HxsD is a His-Xaa-Ser system protein from Stenotrophomonas. The site addressed here ran along a strand near its amino terminus and took in neighbouring strands, loops and one face of a helix. The binder was a nanobody, numbered sequentially along its chain rather than by an antibody scheme. Every structure and every change in binding described here was computed, and none was measured.

Target sequence: MESSELAVDRTLYSDEEVVRAAHRLSGMCHVELITRSEALVVVVRAPEGQTLRRDLKSRFYSDLVDEKLRSLVRVETQGLHQELVRAALAQAMPRSVAGS

Starting nanobody: QVQLVESGGGLVQAGGSLRLSCAASGRTGILLIMGWFRQAQGKEREFVATIRISDGKTYYTNSVKGRFTISRDDATNTVYLQMNSLKPEDTAIYYCAADGFWDRDTYSETDVYDYWGQGTQVTVSS

Co-folded model of the target and the binder:
């Protein structure tokens, strides 16, 4: 049985982002997640009779960055929407335009 | 960010022994493998040994099996390479390497490892 393991730094990525990136792999392989104190480890196994892609490392971490970007866009649009609803009052909350 | 620092290199007679150490510091919790590569003058860097951190399983290139032993001290994030029955062809710069990716088929490939030490010279005289 062929398998690979990919560690993700939990201080840089949320568990949700890791799960979403790992899910992109699940169409072609079996994926399991193992929680450790500083890392979330993604375990990937090839289906029987097949081998894992040689570019698995780079593809996974690229997908992980994409999920982080999607999360940041979601947070900023939520904050902007809330700011627009309250903007008429000038003394509303301080701007929430700081990044993640 | 992970930093690796090797030590223990030196000059030794053929048939002798040396013990190399590699201390890891920084964000070491993301590491899944730590190991050793070596590069003889005029040659490409080649795999020597690696240890999987989660369960301590070890992997060796064929030319060092039975002579070299890799081990790890979890408390200090330090990996050791005990080199016995040294031969002149073991002469090389030995590099510690580590990564957060483990794969049964590619653990011996230089390009898999993102973190590297500066290297320590091992010279075996005949």
């Amino acid at each position: 049985m062929e398998s690979s393991e990919l560690a993700v730094d939990r201080t840089l990525y949320s568990d949700e982002e890791v799960v979403r990136a790992a899910h992109r792999l699940s169409g072609m392989c079996h994926v399991e997640l193992i929680t450790r104190s500083e890392a979330l480890v993604v375990v990937v196994r090839a289906p029987e009779g097949q081998t894992l892609r040689r570019d698995l490392k780079s593809r996974f971490y690229s997908d992980l960055v994409d999920e982080k970007l999607r999360s940041l866009v979601r947070v900023e649009t939520q904050g902007l929407h809330q700011e627009l609803v309250r903007a008429a009052l000038a003394q509303a909350m301080p701007r929430s335009v700081a990044g993640s | 960010q992970v930093q690796l620092v090797e030590s223990g290199g030196g000059l030794v007679q053929a048939g002798g022994s040396l013990r190399l150490s590699c201390a890891a510091s920084g964000r070491t919790g993301i590491l899944l493998i730590m190991g050793w590569f070596r590069q003889a003058q005029g040659k490409e860097r080649e795999f020597v040994a690696t240890i999987r951190i989660s369960d301590g399983k070890t992997y060796y290139t064929n030319s060092v099996k039975g002579r070299f032993t890799i081990s790890r001290d979890d408390a200090t994030n330090t990996v050791y390479l005990q080199m016995n029955s040294l031969k002149p062809e073991d002469t090389a710069i030995y590099y510690c390497a580590a990564d957060g990716f483990w794969d049964r088929d590619t653990y011996s490939e230089t390009d898999v490892y993102d973190y590297w030490g500066q290297g320590t010279q091992v010279t075996v005289s005949s």

In the starting model, the nanobody's CDR3 loop lay along the target strand, with G100 and W102 pairing backbone to backbone with target A7 and E5. Acidic CDR3 residues faced target R54 and K57, while CDR1 covered the strand as far as target D9. All substitutions were made in the nanobody, each candidate being built on the running best, initially the starting design.

The first candidate combined R27L in CDR1 with D103V, D105Y and E109Q in CDR3, and looked in the prediction like a far worse binder than the running best. It gave up the salt bridges from R27 to target D9 and from E109 to target R54, along with the hydrogen bond from D103 to target S4. No reliable pose emerged, so the new side chains could not be assessed, nor any one of them blamed.

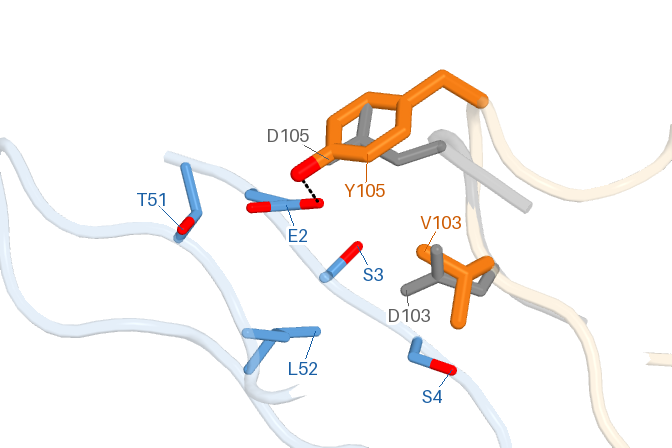
D103V and D105Y near target E2, S3 and S4, with old side chains in gray, new ones in orange and target residues in blue. These views use one predicted model apiece and draw its polar contacts as dashes; a bond that most other predictions lack is treated as absent in the text.

Should D99L in CDR3 be adopted, the model suggested, the target would be held far more weakly. D99 had formed a salt bridge with K57 on the target helix, and the leucine variant could not be placed with confidence. Leucine has roughly the size of aspartate but no charge, so this ion pair probably helped to anchor the loop.

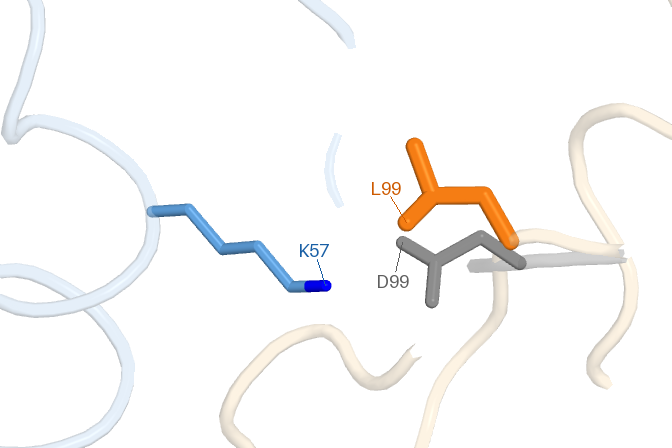
D99L beside target K57, with the variant laid onto the earlier design's pose.

I30R in CDR1, together with G100I, R104Y and E109Q in CDR3, was predicted to compromise affinity. R30 added packing on target A39, and I100 kept the backbone pairing with target A7. Y104 exchanged a hydrogen bond to the backbone of target M1 for contacts with target E2, S3 and L52. However, Q109 lost the salt bridge to target R54, and V112 its hydrogen bond to target K57; these losses may have outweighed the new contacts.

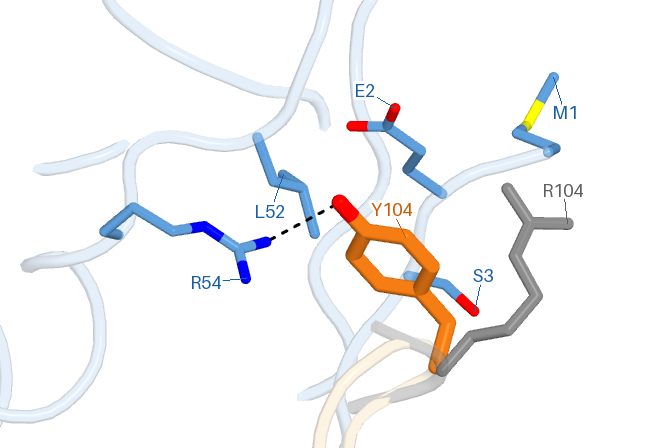
R104Y among target M1, E2, S3, L52 and R54.

If G29S and I30L in CDR1 were tested with R104D and V112Q in CDR3, the candidate was expected to come out behind the running best. S29, like the glycine, only grazed the target, while L30 reached target A39 and D104 hydrogen-bonded to target S3. Q112 lost the backbone hydrogen bond to target K57. That loss, or the added negative charge beside target E2, could have been responsible.

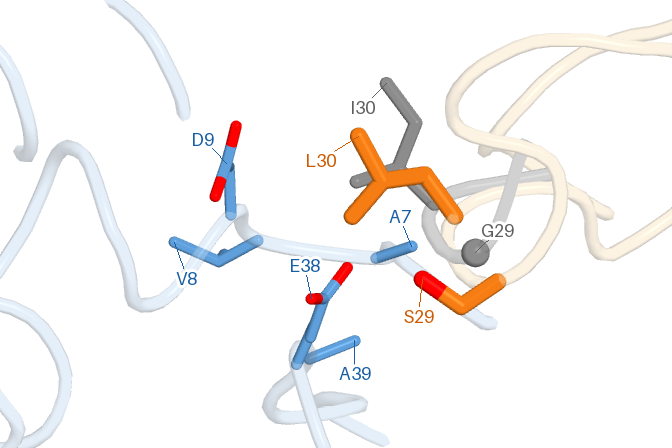
I30L and G29S near target D9, E38 and A39.

D103N in CDR3 was flagged as probably neutral for affinity. The aspartate had hydrogen-bonded to target S4 while lying near the like charge of target E2. Asparagine, uncharged and able to donate hydrogen bonds, kept the bond to S4 and added bonds to E2 and the backbone of target S3. The apparently better chemistry brought no clear computed gain, and the starting design remained the running best.

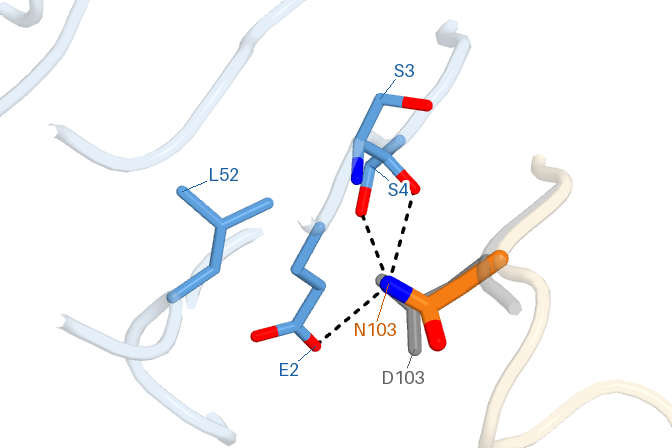
D103N beside target E2, S3 and S4.

The F101S variant, also in CDR3, looked in the model like a worse binder than the running best. Phenylalanine had packed against target S4, L6 and K57. Serine still touched L6 and hydrogen-bonded to K57 but no longer packed on S4, although neighbouring W102 gained a backbone hydrogen bond there. A small polar side chain probably covered this partly nonpolar patch too poorly.

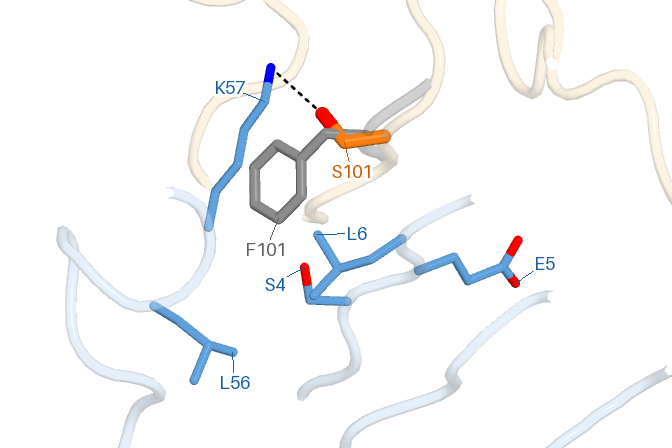
F101S beside target S4, L6 and K57.

Should G29S in CDR1, K57T in CDR2, and D103N and V112R in CDR3 be adopted together, the target was predicted to be held more tightly. S29 remained marginal, and nanobody position 57 made no lasting contact as either residue. N103 repeated its earlier hydrogen bonds. R112 kept the backbone bond to target K57 and added one to the backbone of target R54, despite their like charges. Elsewhere, nanobody R52 gained a salt bridge with target E5. No single substitution could be credited, and all four passed into the new running best.

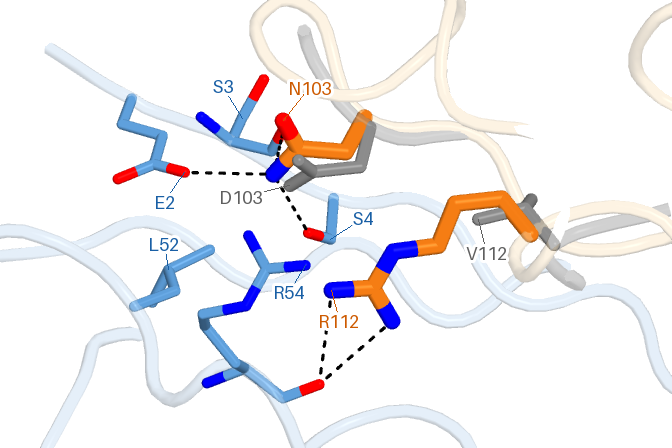
D103N and V112R with target E2, S3, S4 and R54.

The CDR3 substitution R104S boosted predicted affinity. In the running best, the arginine had only brushed target M1, E2 and S3. Serine paired its backbone with target S3 and also hydrogen-bonded to that backbone through its side chain, while nanobody W102, N103 and D105 gained packing on target S4 or E2. A short polar residue apparently let the loop settle against the end of the strand. R104S was carried forward.

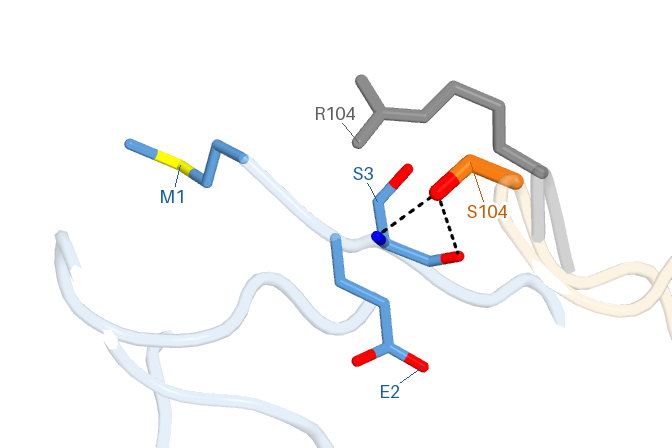
R104S beside target M1, E2 and S3.

If the CDR3 substitutions G100T, T106E, D111V and R112M were tested together, they were expected to come out level with the running best. T100 retained the backbone bonds to target A7 and Y61 and added a side-chain bond to Y61. Positions 109, 111 and 112 all lost their hold on target R54, but E106 formed a new salt bridge with it, albeit close to the negative charge of target E2. One acidic partner may have stood in for the others.

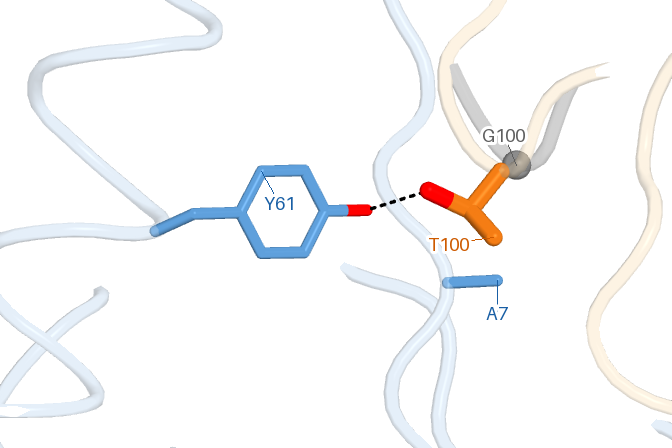
G100T with target A7 and Y61.

R27E in CDR1, with N103D, S104H and D105E in CDR3, drew a flag for a predicted loss of affinity. R27 had packed on target D9 and L12 and formed a salt bridge with D9, whereas glutamate set like charges together. D103 lost the hydrogen bond to target E2, H104 kept the backbone pairing with target S3 but not the side-chain bond, and E105 remained near the charge of E2. Added negative charge facing an acidic surface was a plausible cause, though not an isolated one.

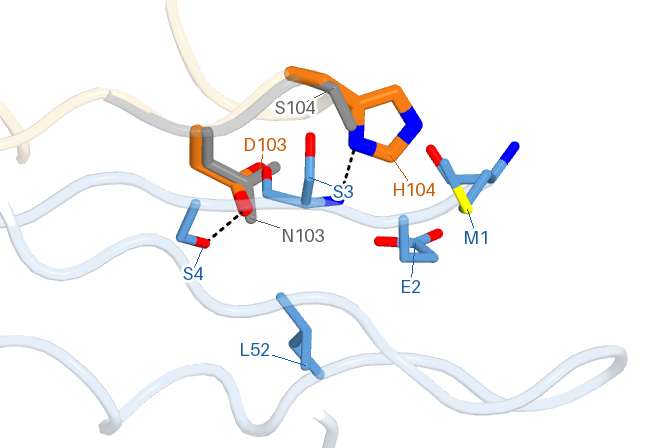
N103D and S104H near target E2, S3 and S4.

The S104N variant looked, by computation, like neither a better nor a worse binder than the running best. Asparagine preserved the hydrogen bonds to the backbone of target S3 and also reached target M1 and E2, while nanobody W102 lost its packing on target S4. Either compact, neutral hydrogen-bond donor seemed to serve, and serine was retained.

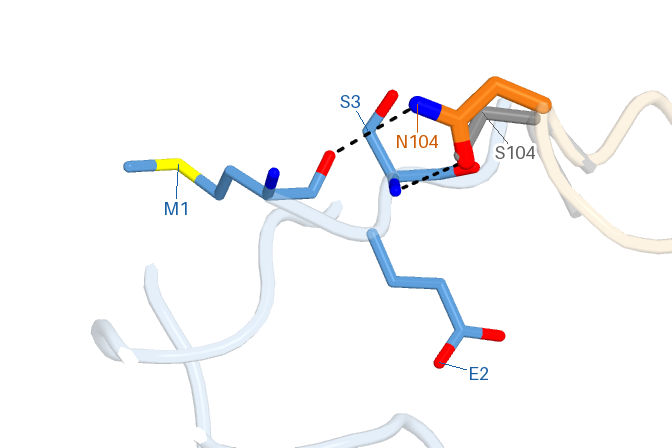
S104N beside target M1, E2 and S3.

Should S29N in CDR1 be adopted, the model indicated, the target would be held about equally tightly. Both residues made only glancing contact with target E38 and A39, as expected of a position at the rim. Nanobody R27 gained a hydrogen bond to target T11, without evident benefit.

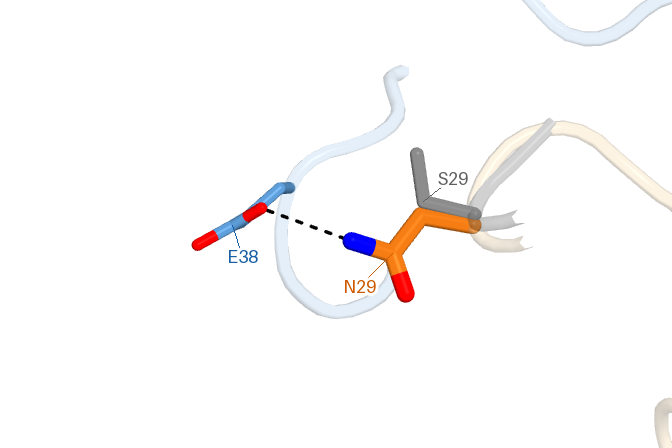
S29N near target E38.

The CDR3 substitution D105Y, made alone, was predicted to spare affinity. Tyrosine packed on target E2 as aspartate had, but without the like charge. Since removing that charge brought no gain, the repulsion was probably mild, perhaps screened by water.

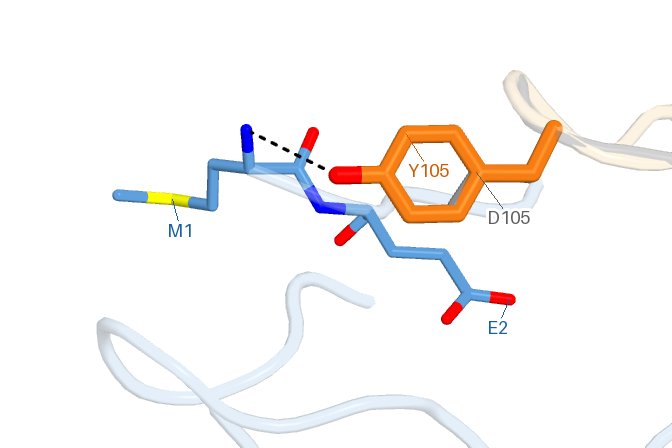
D105Y beside target M1 and E2.

If L32R in CDR1 were tested, it was expected to finish level with the running best. Leucine had packed on target E5, L6, A7 and V41. Arginine kept all but L6, presumably through the nonpolar stem of its side chain, and brought its charge near target R36. New contacts from nanobody S54 to target E5 and from W102 to target S3 may have compensated.

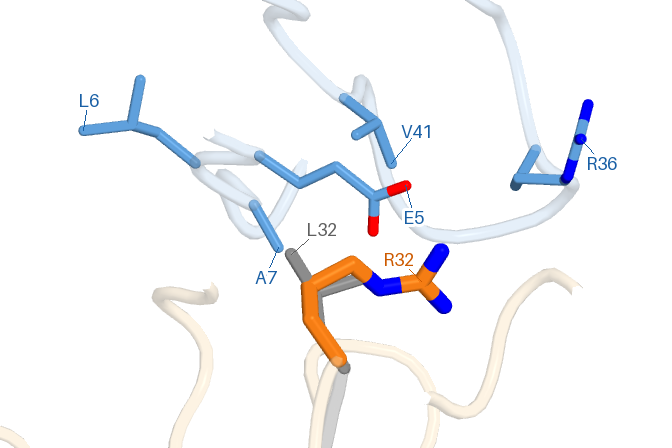
L32R among target E5, L6, A7, R36 and V41.

D111E in CDR3 was flagged as making no predicted difference to affinity. Glutamate formed the same salt bridge with target R54 as aspartate. The long, flexible arginine could apparently accommodate an acid of either length.

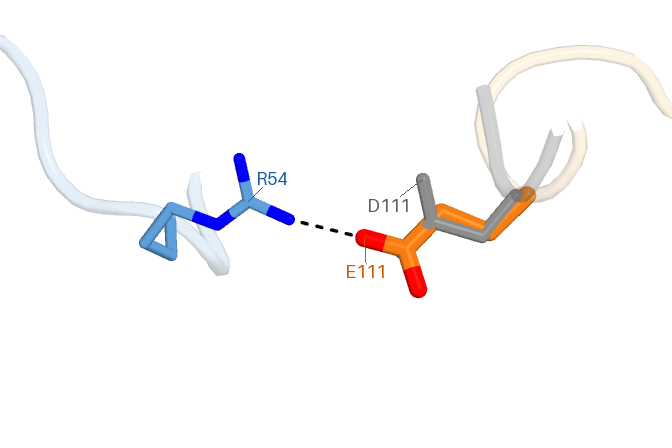
D111E facing target R54.

The D105W variant in CDR3 looked in the prediction like a far worse binder than the running best. Tryptophan removed the like charge, kept the packing on target E2 and reached target L52, while nanobody N103 lost its packing on E2. These changes did little to explain so large a drop. Because tyrosine had been tolerated, the larger indole ring may have disturbed the loop.

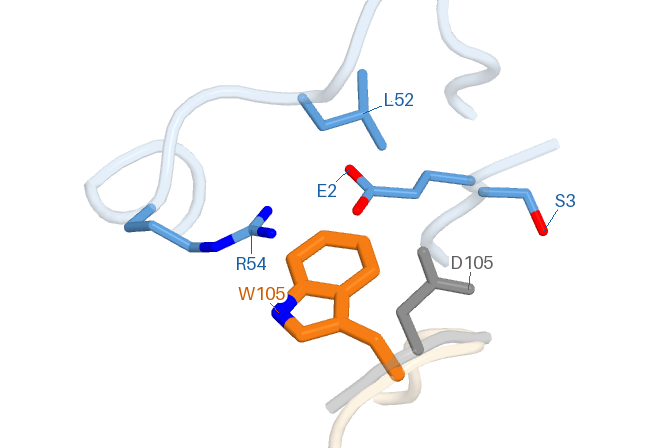
D105W near target E2, S3, L52 and R54.

Should S54A in CDR2 be adopted with D99G, S104V and D105L in CDR3, the target was expected to be held more weakly. Nanobody A54 lost the packing on target R36, and G99 the salt bridge with target K57. V104 and L105 both packed on target E2, but valine could not supply serine's side-chain bond to target S3, and R112 released the backbone of target R54. The result agreed with the earlier evidence for D99, although the causes could not be separated.

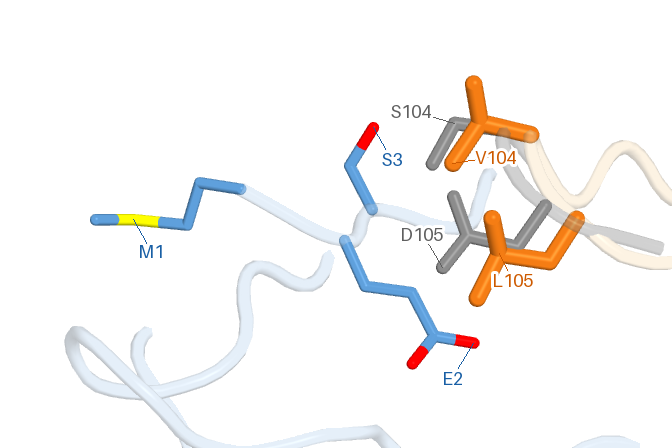
S104V and D105L near target M1, E2 and S3.

I30L in CDR1, combined with G100L, F101T and R112Q in CDR3, left predicted affinity about unchanged. L30 added target A39, and L100 kept its pairing with target A7 but lost the bond to target Y61. T101 packed on target L6, K57 and Y61 while leaving S4, and Q112 bonded to target K57 instead of R54. In this company an aromatic ring at 101 was dispensable, perhaps because threonine's methyl group supplied packing that serine could not.

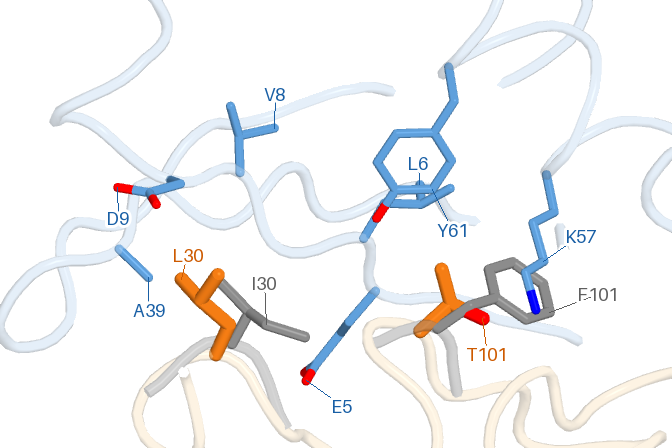
F101T and I30L near target L6, D9, A39, K57 and Y61, with the old binder laid onto the new pose.

If I30L in CDR1 and S54Q in CDR2 were tested with S104P and D114W in CDR3, the candidate was expected to fall far behind the running best. L30 again reached target A39, while nanobody Q54 largely withdrew from target R36. Proline, which has no backbone amide hydrogen, lost the hydrogen bonds to target S3, and W114 lost the salt bridge with target K57. Nanobody L32, G100 and F101 also shed contacts. The broken strand pairing and ion pair were the likeliest causes, though neither was tested alone.

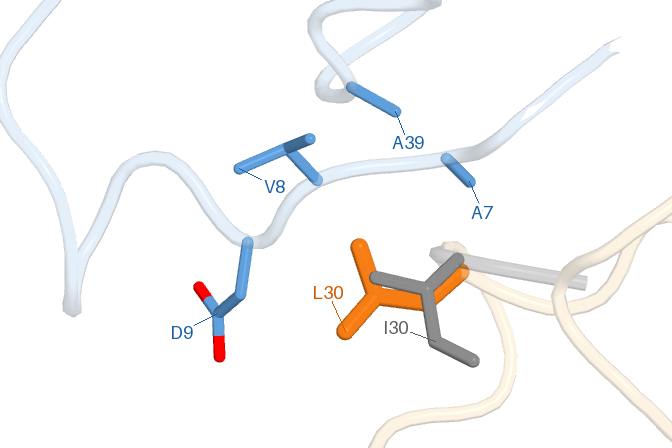
I30L near target A7, V8, D9 and A39.

The best design overall carried G29S, K57T, D103N, R104S and V112R. Its interface was modelled with confidence, and it was predicted to bind far better than the starting nanobody.

Final nanobody: QVQLVESGGGLVQAGGSLRLSCAASGRTSILLIMGWFRQAQGKEREFVATIRISDGTTYYTNSVKGRFTISRDDATNTVYLQMNSLKPEDTAIYYCAADGFWNSDTYSETDRYDYWGQGTQVTVSS

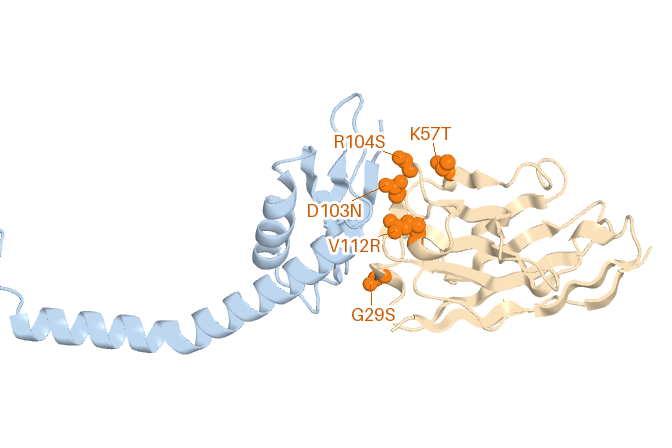
The final complex, with the target in pale blue, the nanobody in pale orange and the side chains that differ from the start as orange spheres.

Taken together, the predictions favored a CDR3 that paired with the target strand, through the backbones of positions 100, 102 and 104 against target A7, E5 and S3. Position 104 was best served by a compact, neutral donor such as serine or asparagine, and position 101 by nonpolar surface against target L6 and K57. Around this core they favored complementary charges: D99 above all, and probably D114, for target K57; an acid at 109, 111 or nearby for target R54; and nanobody R27 and R52 for target D9 and E5. N103 and R112 belonged to the best design, but neither was shown to help alone.

Position 29 tolerated small residues, position 32 leucine or arginine, and position 111 either acid. The predictions argued most directly against leucine at 99, serine at 101 and tryptophan at 105. Proline at 104 and added acids facing target E2 or D9 were also suspect, on the weaker evidence of combined substitutions.